# Minibinder variants against protein YffB

The starting design was a 74-residue helical minibinder modelled against protein YffB from Gammaproteobacteria.

Target sequence: MSDTTSHKAFILYGIKNCDTMKKARRWLEDQEILYQFHDYRVDGLSSELLQLFIEQVGWEPLLNTRGTTWRKLSDDQKSAINNTEAAKKLMLEQPSIIKRPLLVSETGNYLLGFNAEQYQQFFFHD

Starting binder sequence: QPLSASETLDRMLRAAETKRGRERFSRFPSRTVERIHARLQRIKRAGLSDAEIERRLRRYYKATIEQVVRIGAQ

Predicted structure:
């Protein structure tokens, strides 16, 4: 009776109080879909968990380069983020730079970002 | 062997109504759990046939039904 996070339930990863997170959570709740919210700052972010995300999605798509956290980096810091290890280190230090939400199904399928049409396909694909 | 729609409904209601079930539901948004419970209560009170109950339960995604039933099975 182990309670593991992988493939047991839908998990919505991100940062609490983000507008896109609020939209995703509202959509899921309006559809009465049970999901677990995983806030990186509250529930944690391990190197192992992040490695799994990178293997499934890639570090480039995961990196939020349109947000304030990225824009505050120096040009030298931005130039250094050109490989998995550099991106992973940054994401562990500043989880807000990880694109959100990241939705993971109970069967291990990943959907990055929120779009109601994409969510409709993801859950109901009829 | 799959549960009947009536048995599924009963297990979903039991999961939401016990202390143990509510503790296991604490990992999920309380608003969603409350809305599911309220809808299940209305379905139960309606006195519907198994076919009608099944139609009402199809509103939920299959993974949601399975999780709630598992929680209620103790």
């Amino acid at each position: 009776m182990s309670d593991t996070t992988s493939h047991k339930a839908f998990i919505l990863y991100g940062i609490k109080n983000c507008d896109t997170m609020k939209k995703a959570r509202r959509w899921l709740e309006d559809q009465e879909i049970l999901y677990q919210f995983h806030d990186y700052r509250v529930d944690g972010l391990s190197s192992e968990l992040l490695q799994l995300f990178i293997e499934q999605v890639g570090w480039e798509p995961l990196l939020n380069t349109r947000g304030t956290t990225w824009r505050k980096l120096s040009d030298d810091q931005k130039s250094a983020i050109n490989n998995t290890e550099a991106a992973k280190k940054l994401m562990l230090e500043q989880p807000s730079i990880i694109k959100r939400p990241l939705l993971v199904s109970e069967t291990g399928n990943y959907l990055l970002g929120f779009n109601a049409e994409q969510y409709q396909q993801f859950f109901f694909h009829d | 062997q799959p549960l009947s729609a009536s048995e599924t409904l009963d297990r979903m209601l039991r999961a939401a109504e016990t202390k143990r079930g509510r503790e296991r539901f604490s990992r999920f948004p309380s608003r969603t759990v409350e809305r599911i419970h309220a809808r299940l209560q209305r379905i139960k009170r309606a006195g519907l046939s198994d076919a009608e109950i099944e139609r009402r339960l199809r509103r939920y995604y299959k993974a949601t039904i399975e999780q709630v039933v598992r929680i209620g099975a103790q």

The binder lay across target residues 29 to 36, where a helix runs through a loop into a strand. Binder loop residues Arg27, Phe28 and Pro29 met the strand end of this stretch, while helix 3 offered Arg35 and Arg39 to target Asp30 and Glu32. Binder Tyr61 rested against target Phe10, Phe123 and Phe124, and helix 5 reached target Lys8, Leu34 and Glu106.

All structures and effects on binding were computed, not measured.

## 1. T32S, Y61P, T64Q

With T32S, Y61P and T64Q, the binder was predicted to bind far less tightly than the start. The original side chains had touched target Glu32, the three phenylalanines and Leu34, respectively. The mutant could not be placed reliably, so its contacts offered no explanation.

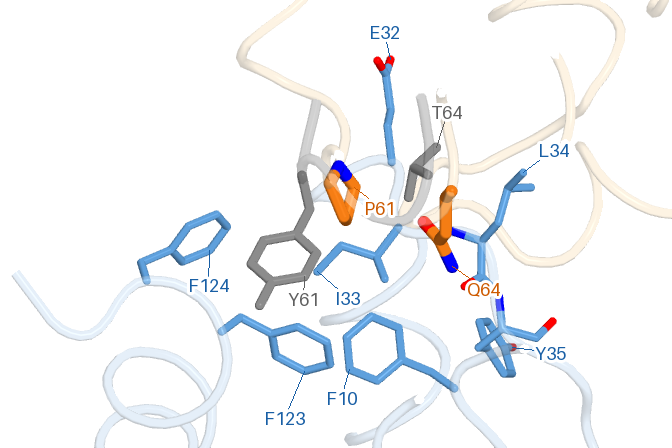
Y61P and T64Q overlaid on the earlier pose, with old side chains gray, new ones orange, and target residues including Phe10, Leu34 and Phe123 blue. Here and below, any dashes link polar atoms that lie close in one sampled model; the text counts only contacts that most of the models share.

## 2. F28V, R59L

The F28V, R59L mutant was modelled as binding far more weakly than the running best, with no dependable pose. Binder Phe28 had packed against target Ala9, Leu34, Tyr35 and Gln36, a surface valine may be too small to cover. In helix 4, leucine could not replace binder Arg59's hydrogen bond to the target Gln31 backbone.

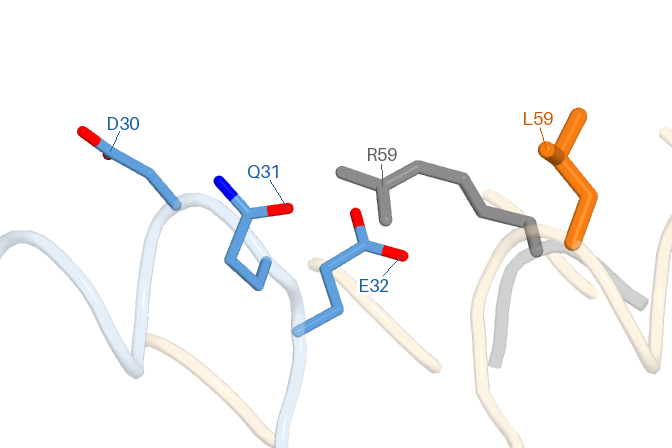
R59L overlaid on the earlier pose, beside target Asp30, Gln31 and Glu32.

## 3. T32S, T64Q

T32S with T64Q was predicted to strongly disfavor complex formation. Both substitutions replaced helical threonines, which had leaned on target Glu32 and Leu34, and no trustworthy arrangement emerged. Keeping binder Tyr61 therefore did not rescue mutant 1.

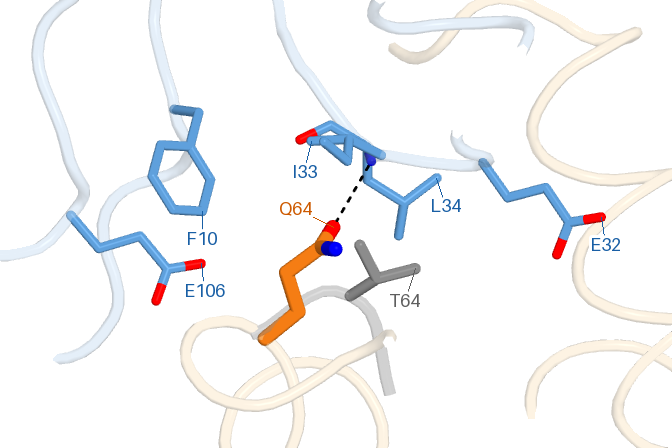
T64Q near target Phe10, Glu32, Ile33, Leu34 and Glu106.

## 4. R59Y, Y60F, Q67V

Following R59Y, Y60F and Q67V, expected binding was much weaker, and the pose was uncertain. Binder Arg59 and Gln67 had hydrogen-bonded to the backbones of target Gln31 and Lys8, while binder Tyr60 lay against target Glu32. Losing polar groups here may have mattered, but no single substitution could be blamed.

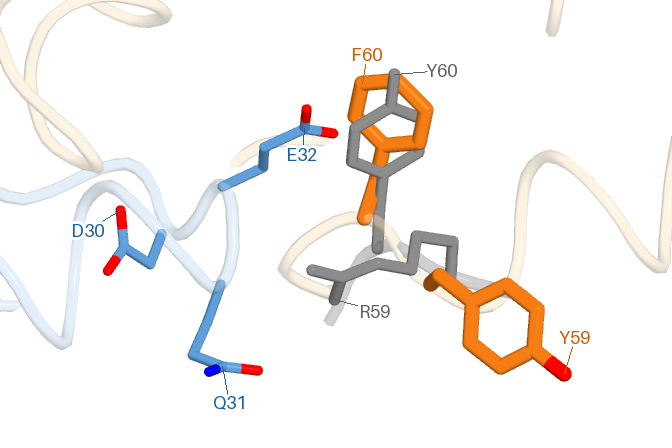
R59Y and Y60F overlaid on the earlier pose, beside target Asp30, Gln31 and Glu32.

## 5. R24V, T64I, Q67Y

For R24V, T64I and Q67Y, computed binding fell far below the running best. Binder Arg24, in helix 2, had no steady partner. The other substitutions added bulk to helix 5 beside target Leu34, Lys8 and Ala9. Crowding was possible, but without a reliable structure the cause remained open.

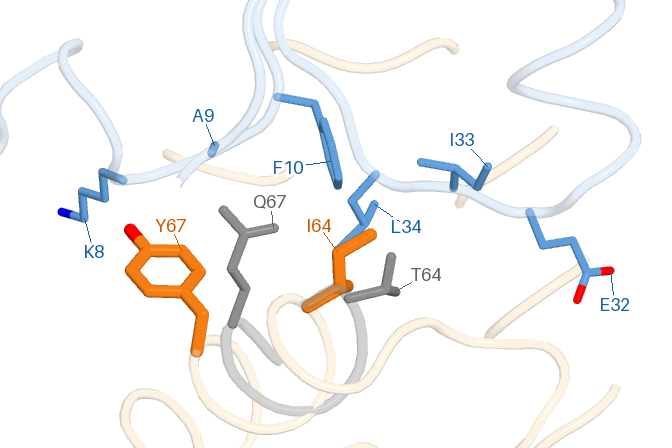
Q67Y and T64I overlaid on the earlier pose, near target Lys8, Ala9 and Leu34.

## 6. F28K, P29Y, Q67D

F28K, P29Y and Q67D were predicted to weigh heavily against complex formation. Charges replaced the packed ring of binder Phe28 and the hydrogen-bonding amide of Gln67. A large ring also replaced binder Pro29, beside target Glu29 and Tyr35. Any of these could have contributed, and the binder found no clear placement.

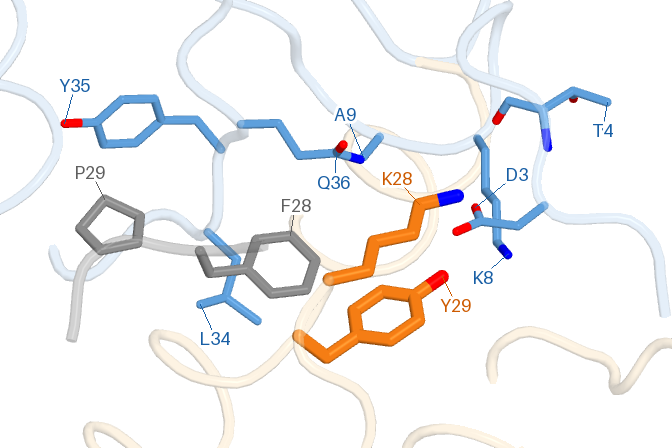
F28K and P29Y overlaid on the earlier pose, near target Ala9, Leu34, Tyr35 and Gln36.

## 7. Y61P, T64Q

With Y61P and T64Q, the binder was predicted to bind far more tightly, and it became the running best. Binder Pro61 retained packing against target Phe123 and Phe124 and touched Ile33 in place of Phe10. Where binder Thr64 had only touched target Leu34, Gln64 packed against Ile33 and Leu34 and hydrogen-bonded to the backbones of Glu32 and Leu34.

Glutamine's long reach and its ability to both donate and accept hydrogen bonds plausibly suited this exposed backbone, while proline may have stiffened the binder loop. Elsewhere, binder Phe25 reached target Leu34, Arg27 bonded to the target His7 backbone, and Ala63 moved from target Glu106 to Phe10. Neither substitution was tested alone. Mutant 1 differed only by T32S, which was thus harmful in that setting.

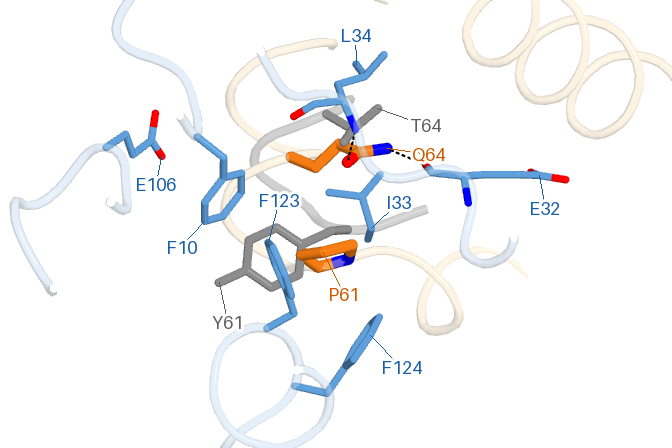
Y61P and T64Q among target Glu32, Ile33, Leu34, Phe123 and Phe124.

## 8. R27Q, P29F, A63H

The R27Q, P29F, A63H mutant, built on mutant 7, was modelled as binding far less strongly. Binder Arg27 had engaged target His7 and Gln36, while the compact Pro29 and Ala63 touched target Tyr35 and Phe10. Larger rings may have fitted poorly, though no credible pose was available to confirm this.

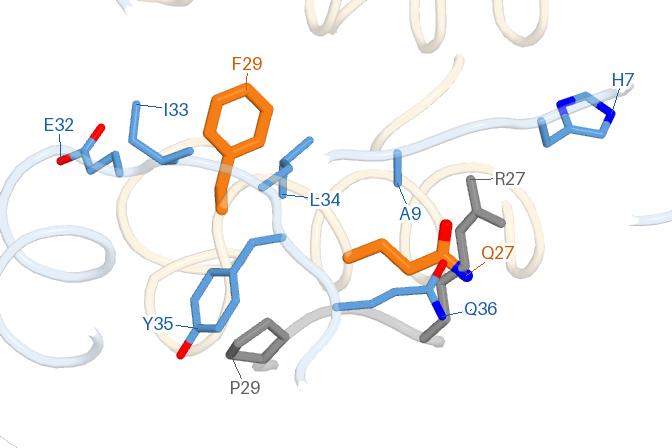
R27Q and P29F overlaid on the earlier pose, near target His7, Tyr35 and Gln36.

## 9. R27K, T32S, H37K

R27K, T32S and H37K were expected to make complex formation much less favorable. Lysine kept binder Arg27's charge, and binder His37 in helix 3 had no lasting contact. Trimming binder Thr32 beside target Glu32 was again a suspect, but the unresolved pose could not separate the three effects.

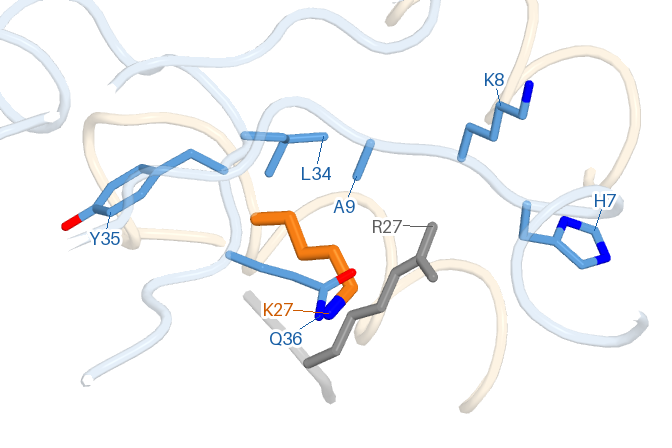
R27K overlaid on the earlier pose, near target His7, Lys8 and Gln36.

## 10. R35Y, P61I, Q74L

After R35Y, P61I and Q74L, predicted binding was far weaker, with no well-defined complex. Tyrosine could not keep binder Arg35's salt bridge, by then with target Glu32. Isoleucine removed the proline ring beside target Ile33, Phe123 and Phe124. Either seemed a likelier cause than replacing the binder's terminal Gln74, which only grazed target His7.

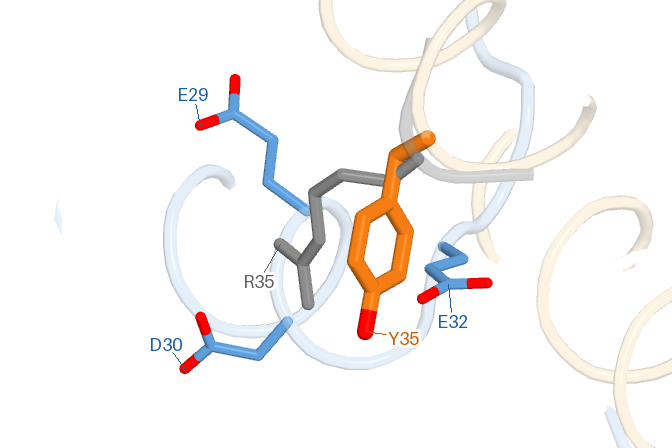
R35Y overlaid on the earlier pose, beside target Glu29, Asp30 and Glu32.

## 11. F28Q, I36V, R59V

The F28Q, I36V, R59V mutant had far lower computed affinity than the running best and could not be positioned with confidence. Binder Phe28 and Ile36 had both covered target Leu34, so a polar replacement and a shorter one probably thinned that hydrophobic cover. Binder Arg59 had made only glancing contacts in mutant 7.

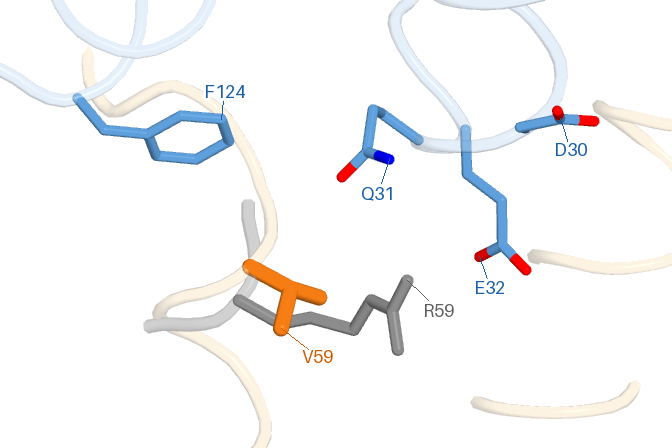
R59V overlaid on the earlier pose, near target Asp30, Gln31, Glu32 and Phe124.

## 12. P29S, T32S

P29S with T32S was predicted to hinder complex formation severely. Binder Pro29 had rested on target Tyr35, and binder Thr32 on target Glu32. Serines offer less packing surface and more flexibility, but the placement was too uncertain to show whether that mattered.

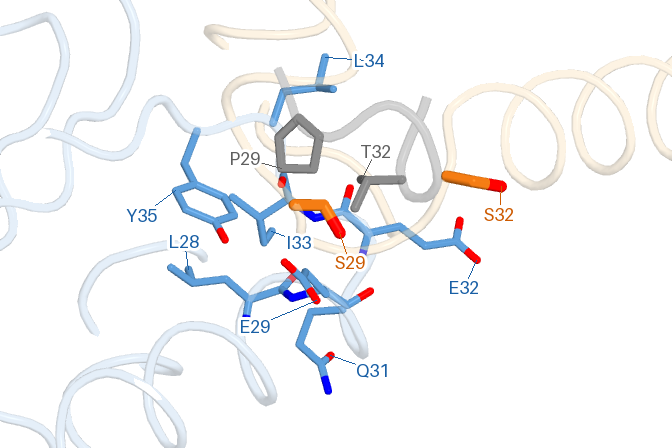
P29S and T32S overlaid on the earlier pose, near target Glu29, Glu32 and Tyr35.

## 13. P29S, T32S, I36M

With P29S, T32S and I36M, the binder was predicted to bind more tightly, and it replaced mutant 7 as the running best. Binder Ser29 hydrogen-bonded to target Glu29 and made a backbone-to-backbone bond with target Tyr35, plausibly using the amide hydrogen that proline lacks. Binder Ser32 still touched target Glu32, and added packing against Leu34 and a bond to the Ile33 backbone.

Binder Met36 packed against target Leu34 but lost isoleucine's contact with Glu32. Binder Arg31 and Val33 gained contacts with target Glu29 and Leu34, Arg35 bridged to target Asp30, and Ala63 left target Phe10.

Only I36M separated this mutant from mutant 12, so methionine made the difference when both serines were present. Its flexible, unbranched chain may have let helix 3 settle where the serines could bond. It was not tested without them.

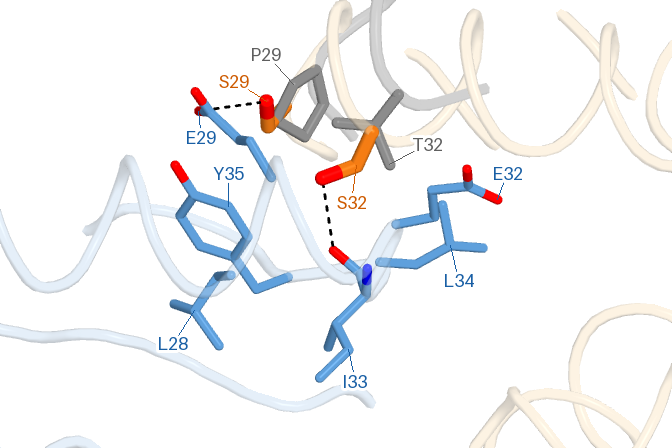
T32S and P29S beside target Glu29, Glu32, Ile33, Leu34 and Tyr35.

## 14. V33I, M36K

The V33I, M36K mutant, built on mutant 13, was modelled as binding much more weakly. Both original side chains had packed against target Leu34. Lysine brought charge to this nonpolar contact and isoleucine added bulk, either of which might explain why no convincing pose appeared.

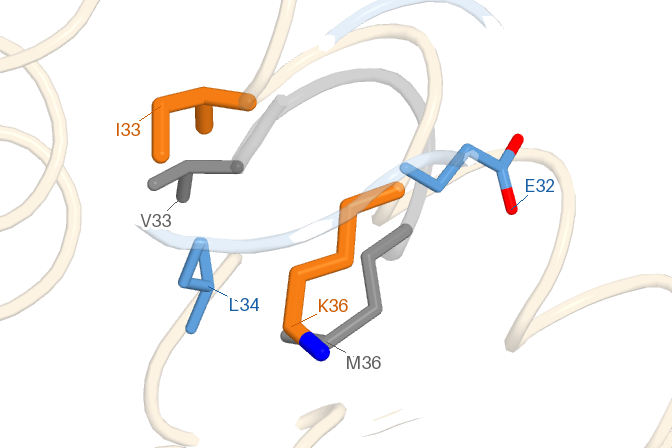
M36K and V33I beside target Glu32 and Leu34.

## 15. A16L, R27K, Q67M

A16L, R27K and Q67M were predicted to leave complex formation about unchanged, and were not carried forward. Binder position 16, in helix 1, still had no steady contact. Binder Lys27 exchanged a bond to the target His7 backbone for packing against Gln36, which binder Phe28 now touched too. Binder Met67 exchanged a bond to the target Lys8 backbone for packing against His7 and Leu34. The added packing may have offset the lost bonds.

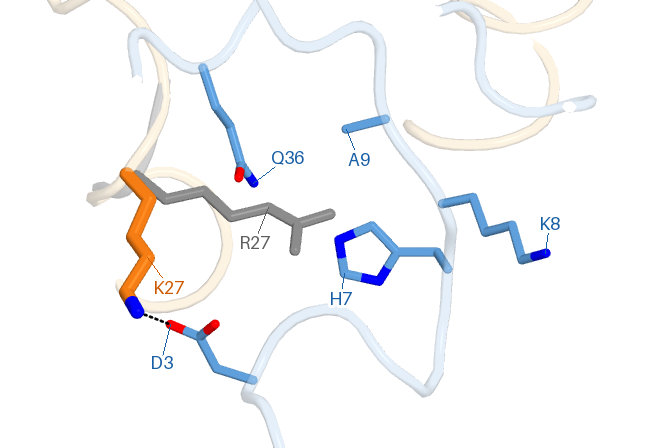
R27K near target His7, Lys8, Ala9 and Gln36.

## 16. Q67E, R70E

Following Q67E and R70E in helix 5, expected binding was far weaker. Binder Glu67 lost the bond to target Lys8 and merely brushed Ser6, while position 70 remained without a steady partner. The binder shifted, gaining contacts with target Glu32, Ile33 and His125 but losing the hydrogen bonds from its Arg27 to target His7 and its Ser29 to target Glu29. Added negative charge may have suited this acidic site poorly.

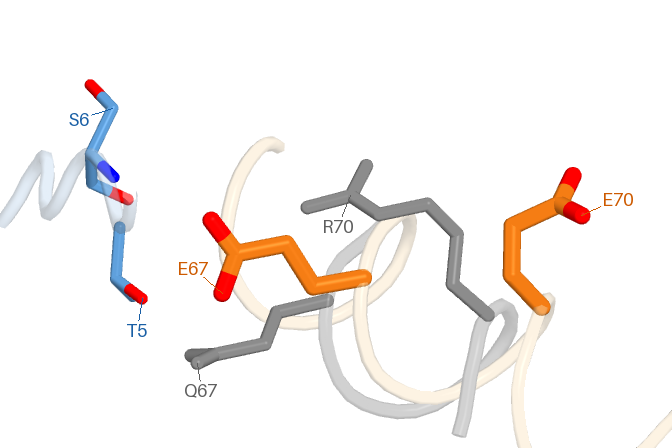
Q67E and R70E near target Thr5 and Ser6, with the old binder overlaid on the new pose.

## 17. R39N, Q67D

For R39N with Q67D, computed binding was far below the running best. Binder Asn39 lost arginine's salt bridge to target Glu32, and binder Asp67 held no stable contact. In the altered pose, binder Arg42 paired with target Glu32 and Arg58 bonded to target Phe124 and His125. These gains apparently did not compensate, as binder Ser29 also lost its bonds to target Glu29 and Tyr35.

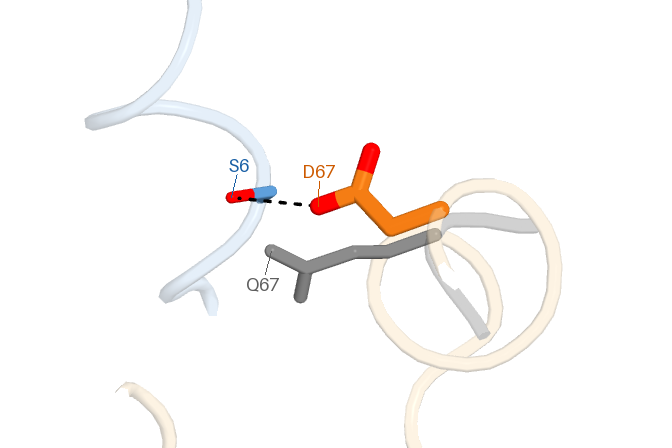
Q67D near target Ser6, with the old binder overlaid on the new pose.

## The best design and what the predictions favored

Mutant 13 was the best overall, carrying P29S, T32S, I36M, Y61P and T64Q. It was predicted to bind far better than the start, with a confidently modelled interface.

Final binder sequence: QPLSASETLDRMLRAAETKRGRERFSRFSSRSVERMHARLQRIKRAGLSDAEIERRLRRYPKAQIEQVVRIGAQ

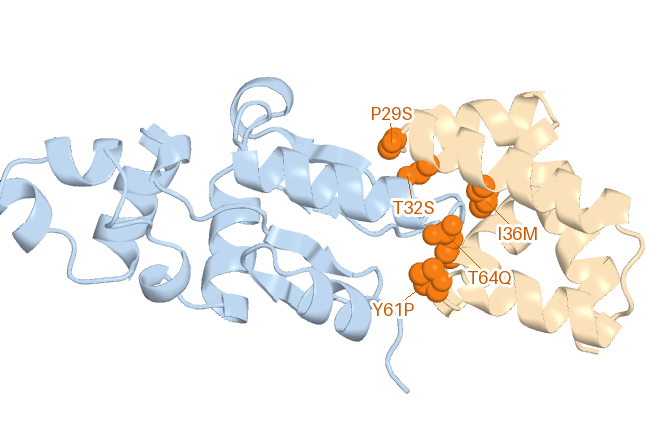
The final complex, with the target pale blue, the binder pale orange, and side chains that differ from the start as orange spheres.

The predictions favored a binder that hydrogen-bonded along the target backbone from Glu32 to Tyr35, using glutamine at binder position 64 and serines at 29 and 32. The serines were favored only alongside Met36. Nonpolar binder residues Phe28, Val33 and Met36 covered target Leu34, while the compact Pro61 met target Phe10, Ile33, Phe123 and Phe124. Binder Arg35, Arg39 and Arg59 supplied positive charge for target Asp30 and Glu32.

Binder positions 27 and 67 had some latitude, accepting lysine and methionine together. The predictions disfavored mutants that replaced binder Phe28, Arg35 or Arg39, or that placed an aromatic ring at 29, lysine at 36 or an acid at 67. Each of these came with other substitutions, so they were warnings rather than isolated effects.